# Mutating a minibinder against a Bosea pyrophosphohydrolase

The site on this target, guanosine-3',5'-bis(diphosphate) 3'-pyrophosphohydrolase from an unclassified Bosea, poses a mixed chemical problem. A binder has to cover a largely helical patch of alanine, methionine and leucine while accommodating the arginines and glutamates around it. All structures and binding effects described here are computed predictions, and none has been measured.

Target sequence: MSTLVRAIEIAAKAHEGQKDKAGEPYIAHPMRIMARFLAAGQEQYAIIAALHDVVEDSDWTLDDLRREGFSDAVVSAVDALTRRDGEEYLPFVRRAASHPQARFVKQADLLDNLAAARLANVGDRDRLSRKYAAGLRALHETPLPL

Starting binder, 87 residues: MTKREVLEKIADLMDEVGSSHIELFKLLLPLLVIVYKFVKGENKKVLKELRELKKKVEKVKKKNDDENVEKFIKLIEEVIDFVEENS

Structure prediction before any mutation:
């Protein structure tokens, strides 16, 4: 089975019925990010993008992804993109930014979230925009791993 | 039109549709997969699948005829031409 097609199937099932902050189906978010990486010829990043919230937002585990045959590189990146219990937002962004593959997917994630924030109410729009802009600054300030 | 340009047009339309037209957005995923498989040399039933997808989008047009539905139909036609020229 193609690993990209399987990632799409898993993400679609995992996010079924979930809504974003604008009340729209959540699945569109990871699929937009995935499509951009795929169009750029970056299939591994596309797979990571499709899966990046699956563990955080569903009953899927990292071991489930390994059993599906996703590479250690993919699983490691999804792990880095999964927020820990009690982890604050900016420390999480910095941790994701320290992973060589997850960093680029997190950047795309933040950019997609920032674009979506302008659909929020005026008050929420400002708050969400500041949050995601702070996340982008934290990511860009984090040194790339050697 | 190159392989990369076809995939980029699909991604562009996914951004334009966003989550606001989920029925249409969900049909862009099969298009992306069909083209991805064709580009990888897995070309067995690509034209049949594209024509079936076009019919589904035409049904959406009858219910909700907006500019993104028209763009999607035109994109499928461009993809069919691309596949025929590269088969």
């Amino acid at each position: 089975m193609s690993t990209l097609v399987r990632a799409i199937e898993i993400a679609a099932k995992a996010h079924e019925g979930q809504k974003d902050k604008a009340g729209e189906p959540y699945i569109a978010h990871p699929m937009r990010i995935m499509a951009r990486f795929l169009a750029a010829g970056q299939e591994q990043y596309a797979i990571i993008a499709a899966l990046h919230d699956v563990v955080e937002d569903s009953d899927w585990t990292l071991d489930d992804l390994r059993r599906e045959g996703f590479s250690d590189a993919v699983v490691s990146a999804v792990d880095a993109l999964t927020r820990r219990d009690g982890e604050e937002y900016l420390p999480f962004v910095r941790r994701a930014a320290s992973h060589p593959q997850a960093r680029f997917v997190k950047q795309a994630d933040l950019l997609d979230n920032l674009a979506a924030a302008r659909l929020a109410n005026v008050g929420d729009r400002d708050r969400l925009s500041r949050k995601y802009a702070a996340g982008l600054r934290a990511l860009h300030e984090t040194p790339l791993p050697l | 039109m190159t392989k990369r340009e076809v995939l980029e047009k699909i991604a562009d339309l996914m951004d334009e549709v966003g989550s606001s037209h989920i029925e249409l957005f969900k049909l862009l995923l099969p298009l992306l997969v069909i083209v991805y498989k064709f580009v990888k040399g897995e070309n067995k039933k690509v034209l049949k699948e594209l024509r079936e997808l076009k019919k589904k989008v035409e049904k959406v047009k009858k219910k909700n005829d907006d500019e993104n539905v028209e763009k999607f139909i035109k994109l499928i036609e461009e993809v069919i031409d691309f596949v025929e020229e590269n088969s």

Target residues are labelled as such, and all others belong to the binder. In the starting model, L7, A11 and M14 of helix 1 lie along the target helix that carries M31, A35 and A39, while D12 and D15 form salt bridges with target R36. The loop residue S19 touches target E24. Helix 2 supplies the nonpolar I22, F25, L29 and L32, followed by Y36 and K40, which engage target E43. Each mutant is made from the best design so far, called the incumbent, and compared with it.

(1) Predicted affinity for the D12L/D15K/F25N mutant goes down sharply, and no reliable bound structure emerges. Leucine cannot replace the salt bridge from D12 to target R36, and lysine at 15 would face that arginine with a like charge. F25N puts a small polar amide where a ring lay against target A28, M31 and R32. Any of these could be responsible, and the starting design remains the incumbent.

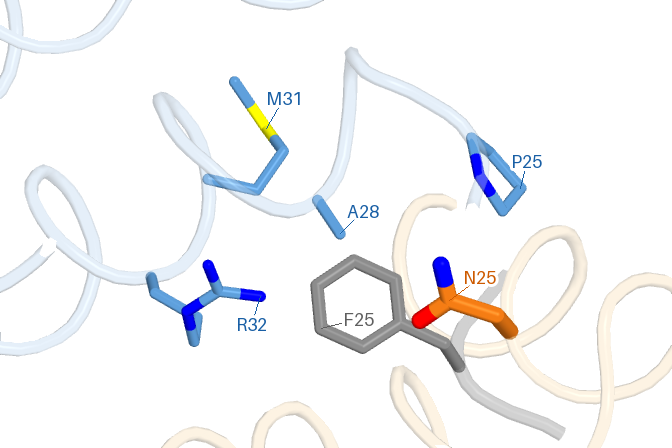
F25N beside target P25, A28, M31 and R32, with the old side chain in gray, the new one in orange and target residues in blue. Throughout, dashed lines are the polar contacts of just the one model drawn; a bond that most other predictions lack is treated as absent in the text.

(2) With A11W/Y36R, modelled binding weakens greatly, and the binder's placement is uncertain. The methyl group of A11 sits against target A35 and R36, where an indole probably lacks room. Arginine at 36 could in principle pair with target E43, but it gives up the ring that covered target L4 and L38.

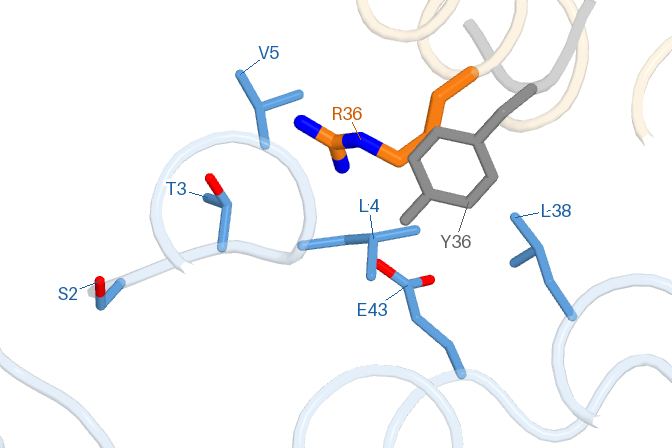
Y36R among target L4, V5, L38 and E43.

(3) In the computational screen, A11H/Y36H is predicted to weaken binding by a large margin. H11 still touches target A35 and R36, but D12 and D15 lose their salt bridges to that arginine, which suggests that the larger side chain disturbs the neighboring charge pairs. H36 retains the hydrogen bond to target E43 and the contact with target L4, but no longer reaches target L38. The costs of the two mutations cannot be separated.

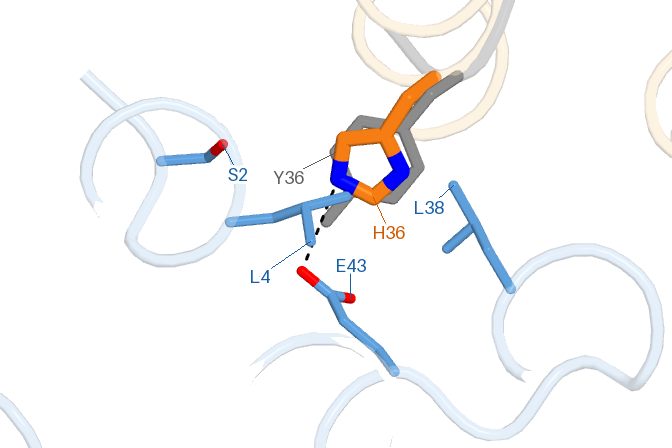
Y36H with target S2, L4, L38 and E43.

(4) S19G/I76V is expected to improve binding, and this mutant becomes the incumbent. S19 rested against target E24, whereas G19 only grazes target E24, P25 and A28. Position 76, in helix 4, stays off the interface. F25 loses its contact with target R32, as does L32 with target M34, so the contacts do not explain the gain. Glycine may allow a more comfortable loop conformation, but neither mutation is tested alone.

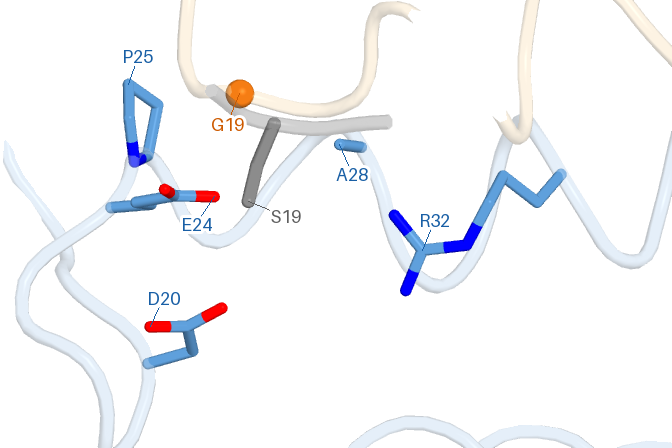
S19G near target D20, E24, P25, A28 and R32.

(5) If L7S/D15V is engineered into this binder, the target is predicted to find it a much looser partner. Serine gives up the contact of L7 with target A39. In the incumbent, D15 lies against target R32 and pairs with target R36, while V15 touches target A35 and R36 without offering a charge. The binder shifts, A11 moves toward target L38 and A39, D12 loses its salt bridge and M14 leaves target M31. Helix 1 appears to depend on the nonpolar contact, the charge pairing or both to hold its position.

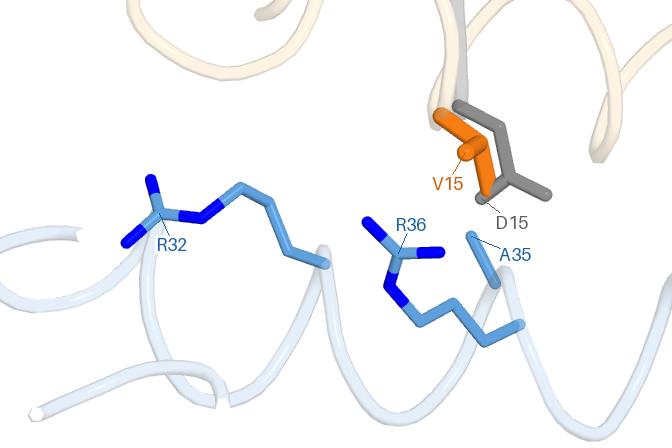
D15V with target R32, A35 and R36, with the earlier binder superposed on the new pose.

(6) For L7I/A11F/F25W, computed binding falls steeply, and the complex cannot be modelled with confidence. Isoleucine adds branching near the backbone opposite target A39, and tryptophan enlarges the ring that faced target A28 and M31. Phenylalanine places another ring in the close approach between position 11 and target A35. All three residues are hydrophobic, so poor shape is a likelier cause than polarity.

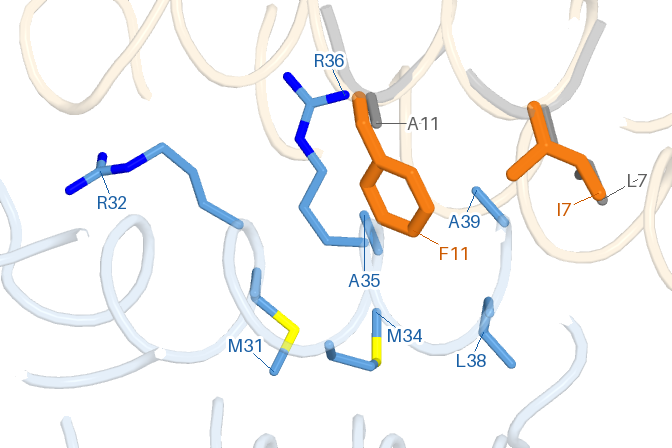
A11F and L7I beside target A35, R36, L38 and A39, with the mutant superposed on the earlier design's pose.

(7) Predicted affinity for the A11Q/F25V mutant drops markedly, with no dependable binding pose. Glutamine brings length and polarity to the spot where alanine met target A35 and R36. Valine is probably too short to cover target A28 and M31 as F25 does. The mutant may thus be overfilled in one place and underfilled in another.

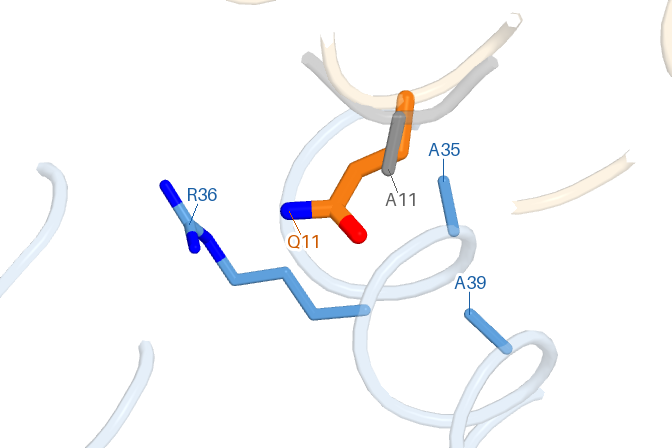
A11Q facing target A35, R36 and A39.

(8) With R4Y/M14W, modelled binding becomes far weaker. R4, in helix 1, only brushed target A39 and A40, and Y4 settles against target G41. W14 keeps target M31 but exchanges target A35 for R32. Nearby, L7, F25 and L29 pick up target L38, I27 and I8, respectively. However, F25 leaves target M31, and L32 leaves target A35 and L38. A rigid indole in place of the flexible methionine may be prying helix 2 off the nonpolar patch, although R4Y could contribute.

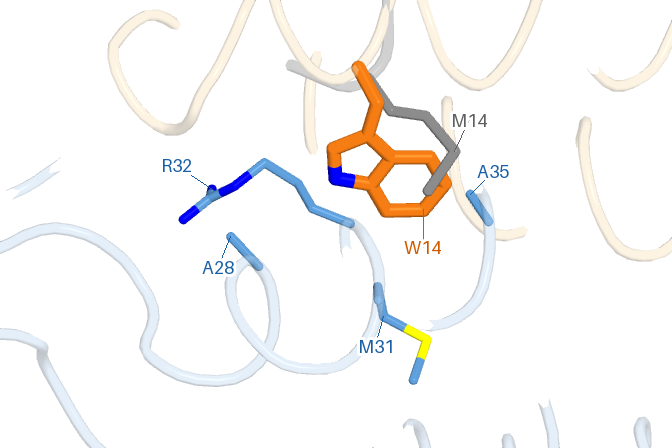
M14W among target A28, M31, R32 and A35.

(9) The screen predicts that R4I/G19Y/L32I weakens binding severely. I4 remains peripheral, and I32 adds target M34 to the contacts with target A35 and L38. Unlike glycine, Y19 reaches well into the target, hydrogen bonding to its R32 and D112 and lying against its A115, A116 and L119. The backbone of G18 also bonds to target R32. These additions do not account for the loss, though strain in the loop or the cost of burying polar groups might outweigh them.

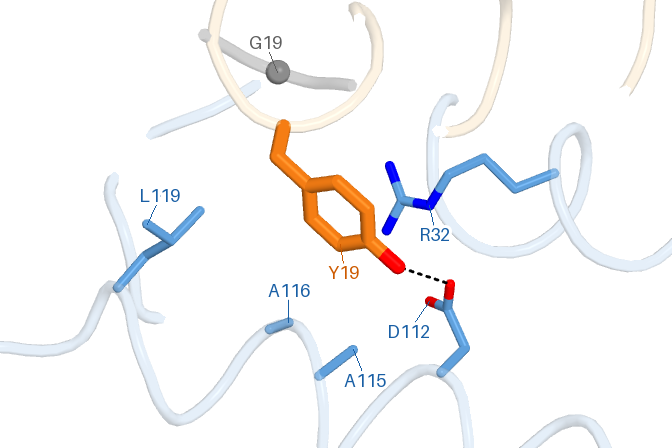
G19Y with target R32, D112, A115, A116 and L119, with the earlier binder superposed on the new pose.

(10) L7I/G19D/L29Y is expected to weaken binding. I7 touches target L38 as well as A39, and Y29 extends from target M31 to target I8. D19 lies against target E24 and gains a salt bridge with target R32, but it also comes close to the like charge of target D20. That repulsion is one possible cause, and a hydroxyl introduced into nonpolar surroundings at 29 is another. The incumbent keeps G19.

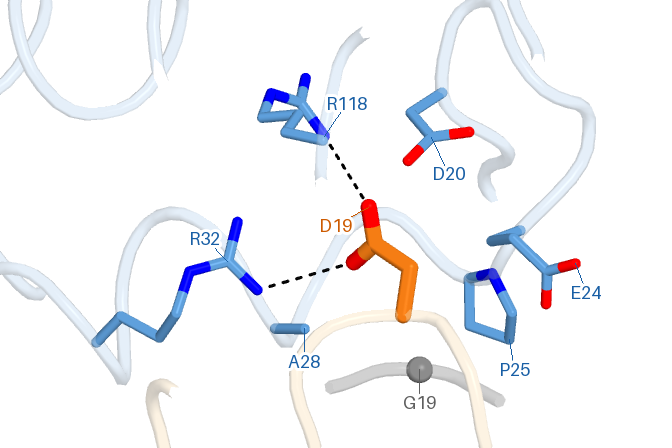
G19D near target D20, E24, R32 and R118.

(11) If D15E/L32I is built into the binder, the target is predicted to find it an essentially unchanged partner. E15 preserves the contact with target R32 and the salt bridge with target R36. I32 still covers target A35 and L38 and adds target M34. Elsewhere, M14 loses target M31, while L7 gains target L38, and V33 and Y36 gain target V5. Keeping the charge at 15 and the aliphatic character at 32 appears sufficient, but neither mutation is carried forward.

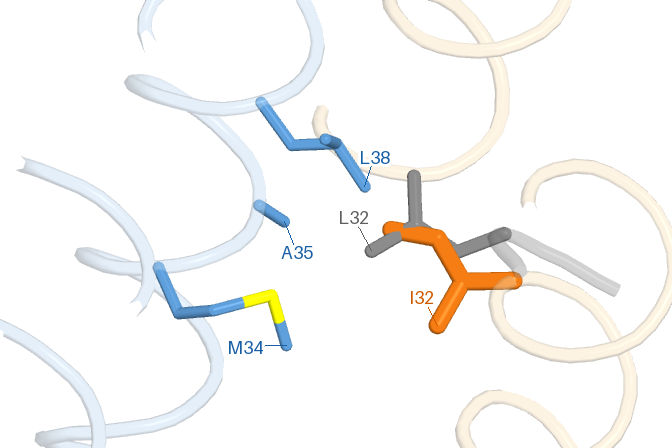
L32I against target M34, A35 and L38.

(12) For K44P/K59E/D65P, computed binding stays about where it was. Positions 44 and 65 lie in loops, which often accommodate proline, and position 59 is in helix 3. None makes a lasting contact with the target before or after mutation, consistent with the neutral result. The incumbent stands.

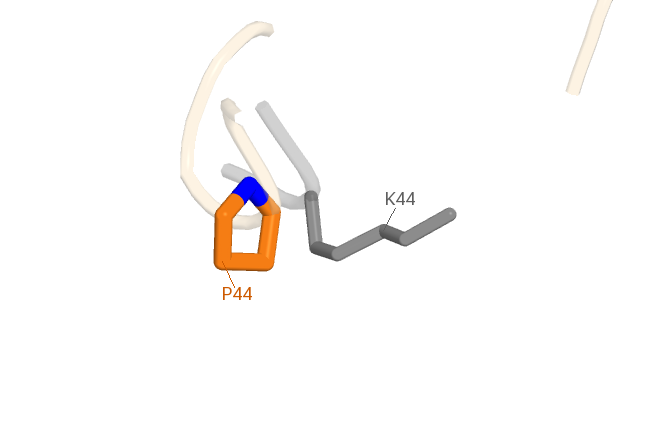
K44P, with no target residue close enough to be drawn.

(13) Predicted affinity for the V6A/V46P/K56E mutant goes up, making it the new incumbent. Position 6 in helix 1 and positions 46 and 56 in helix 3 have no steady contact with the target in either form, so the interface offers no direct explanation. Proline can suit the start of a helix, and glutamate at 56 may ease repulsion in a lysine-rich stretch. An effect through the binder's own fold is plausible, but it cannot be assigned to one mutation.

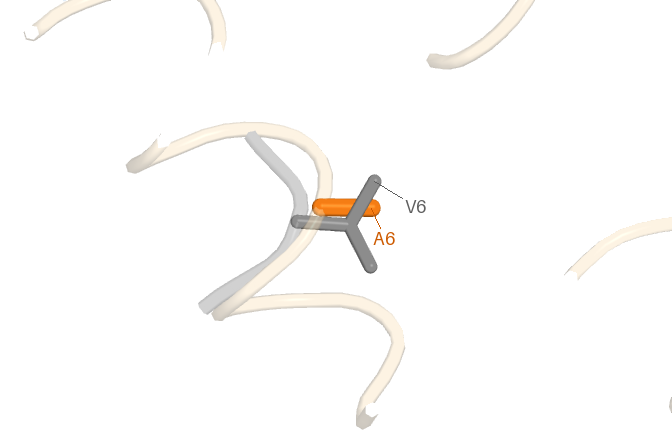
V6A, with no target residue near enough to appear.

(14) With K59E/F82Y, modelled binding holds steady. The charge reversal in helix 3 and the added hydroxyl in helix 4 both lie away from the target, and neither creates or removes a contact. The mutations are not retained.

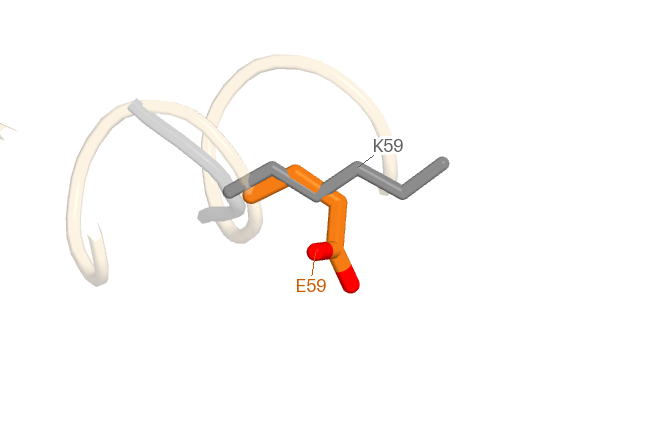
K59E, with no target residue within drawing range.

(15) In the screen, K44P/E58K is predicted to leave binding much the same. Neither the loop position nor position 58 in helix 3 engages the target, whichever residue it carries. Together with mutants 12 and 14, this suggests some freedom of charge at 58 and 59. The incumbent is unchanged.

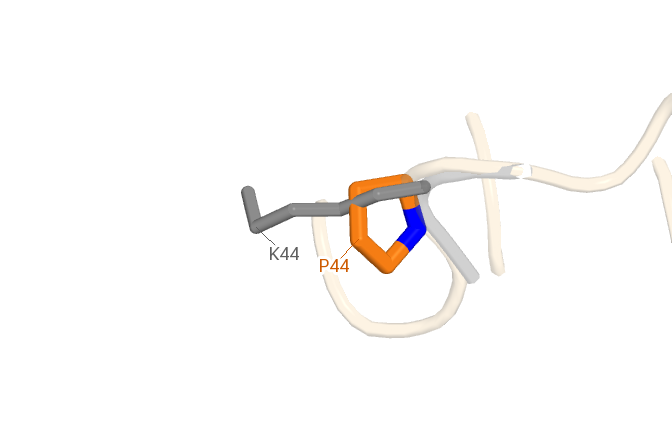
K44P, which has no target residue nearby to show.

(16) E8P/I22V/F25L is expected to weaken binding greatly. E8 made only glancing contact with target R36 and A39. P8 rests on target A39, but a proline within helix 1 removes a backbone hydrogen bond and may distort the helix. V22 still meets target P25, whereas L25 keeps target A28 and loses target M31. A new backbone hydrogen bond from S20 to target E24 evidently does not compensate.

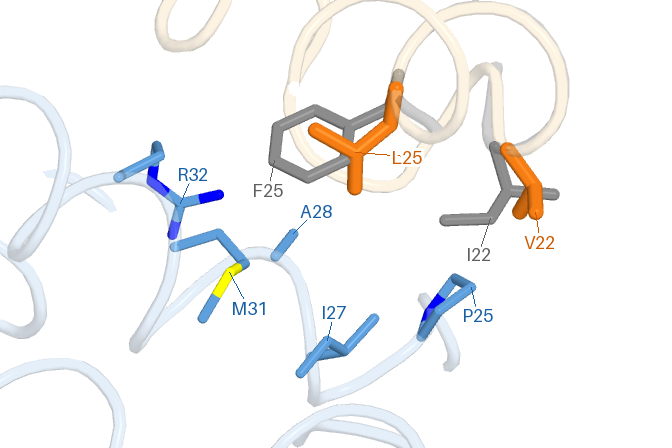
F25L and I22V beside target P25, I27, A28, M31 and R32.

(17) If F25L/L32I is introduced, the target is predicted to find the binder a looser partner. I32 covers target A35 and L38 as leucine did, but L25 again fails to reach target M31. In addition, E42 comes close to the like charge of target E43. Because L32I was part of the neutral mutant 11, the missing ring at 25 is the likelier cause. The larger drop in mutant 16 suggests a further cost from E8P or I22V.

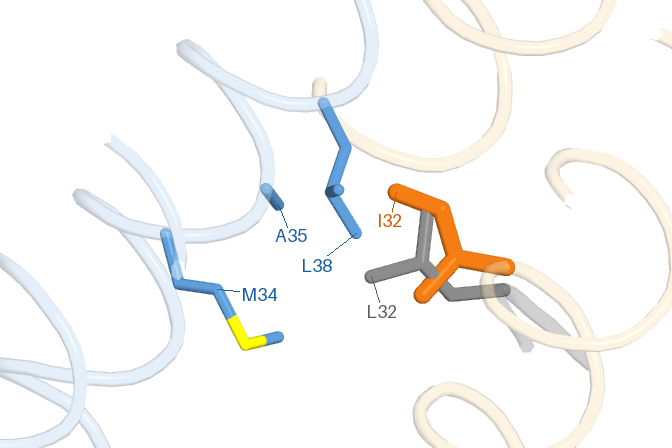
L32I next to target M34, A35 and L38.

(18) For A11E/L29F/K37R, computed binding falls a long way, and no trustworthy pose is found. Glutamate might seem to complement target R36, but at position 11 it would also press a larger, charged group against target A35. L29F adds bulk where leucine met target M31, and K37R alters a helix 2 residue that only skimmed target S2 and V5. Position 11 is the main suspect, given the earlier mutants there.

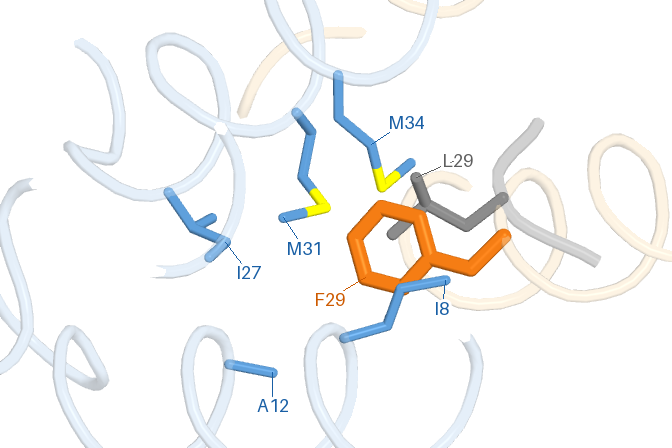
L29F among target I8, A12, I27, M31 and M34.

(19) Predicted affinity for the A11Y/K40Y mutant decreases sharply, again without a well-defined complex. Tyrosine at 11 would probably crowd target A35 and R36, and tyrosine at 40 cannot keep the lysine's salt bridge with target E43. Neither mutation is kept.

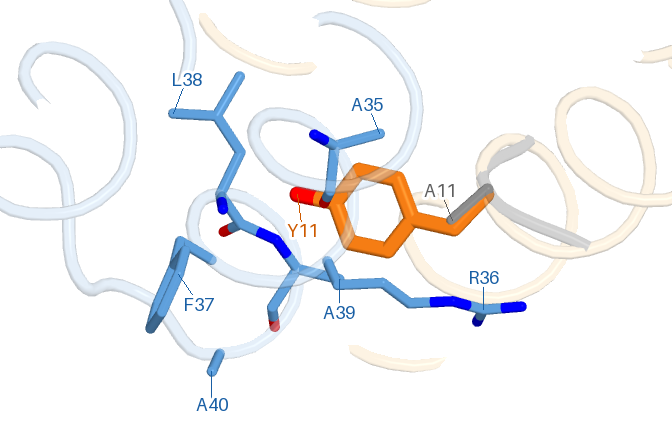
A11Y with target A35, R36, L38 and A39, with the mutant overlaid on the earlier design's pose.

The best design overall is mutant 13, which carries V6A/S19G/V46P/K56E/I76V relative to the start. It is predicted to bind far better than the starting design, and its interface is modelled with confidence. Of its mutations, only S19G lies at the interface.

Final sequence: MTKREALEKIADLMDEVGGSHIELFKLLLPLLVIVYKFVKGENKKPLKELRELKKEVEKVKKKNDDENVEKFIKLVEEVIDFVEENS

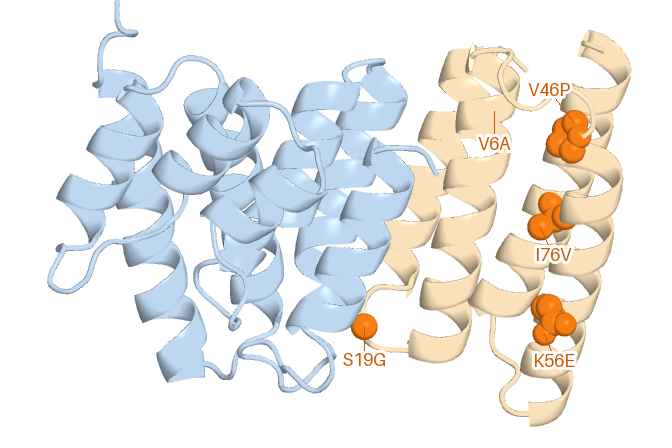
The whole final complex, with the target in pale blue, the binder in pale orange and the side chains that differ from the start as orange spheres.

For this target, the predictions favor a closely fitted nonpolar center with complementary charges at its edges. On helix 1, they favor alanine at 11 against target A35 and R36, flanked by L7 on target A39 and a flexible M14 on target M31 and A35. Positions 12 and 15 should offer acidic side chains to target R36, with either aspartate or glutamate apparently acceptable at 15. On helix 2, the preferred arrangement has I22 on target P25, F25 spanning target A28 and M31, L29 on target M31, and leucine or isoleucine at 32 over target A35 and L38. Y36 covers target L4 and L38 and hydrogen bonds to target E43, which also pairs with K40. Glycine is the residue at loop position 19 in the best designs.

The predictions argue most consistently against enlarging position 11, although every such mutant also carried other mutations. With the same caveat, they disfavor replacing the rings at 25 and 36, removing the charges that face target R36 and E43, adding bulk at 14, 19 or 29, and placing proline within helix 1. Extra contacts alone do not bring better predicted binding. The models favor preserving this contact face and seeking gains in the loop and the supporting fold.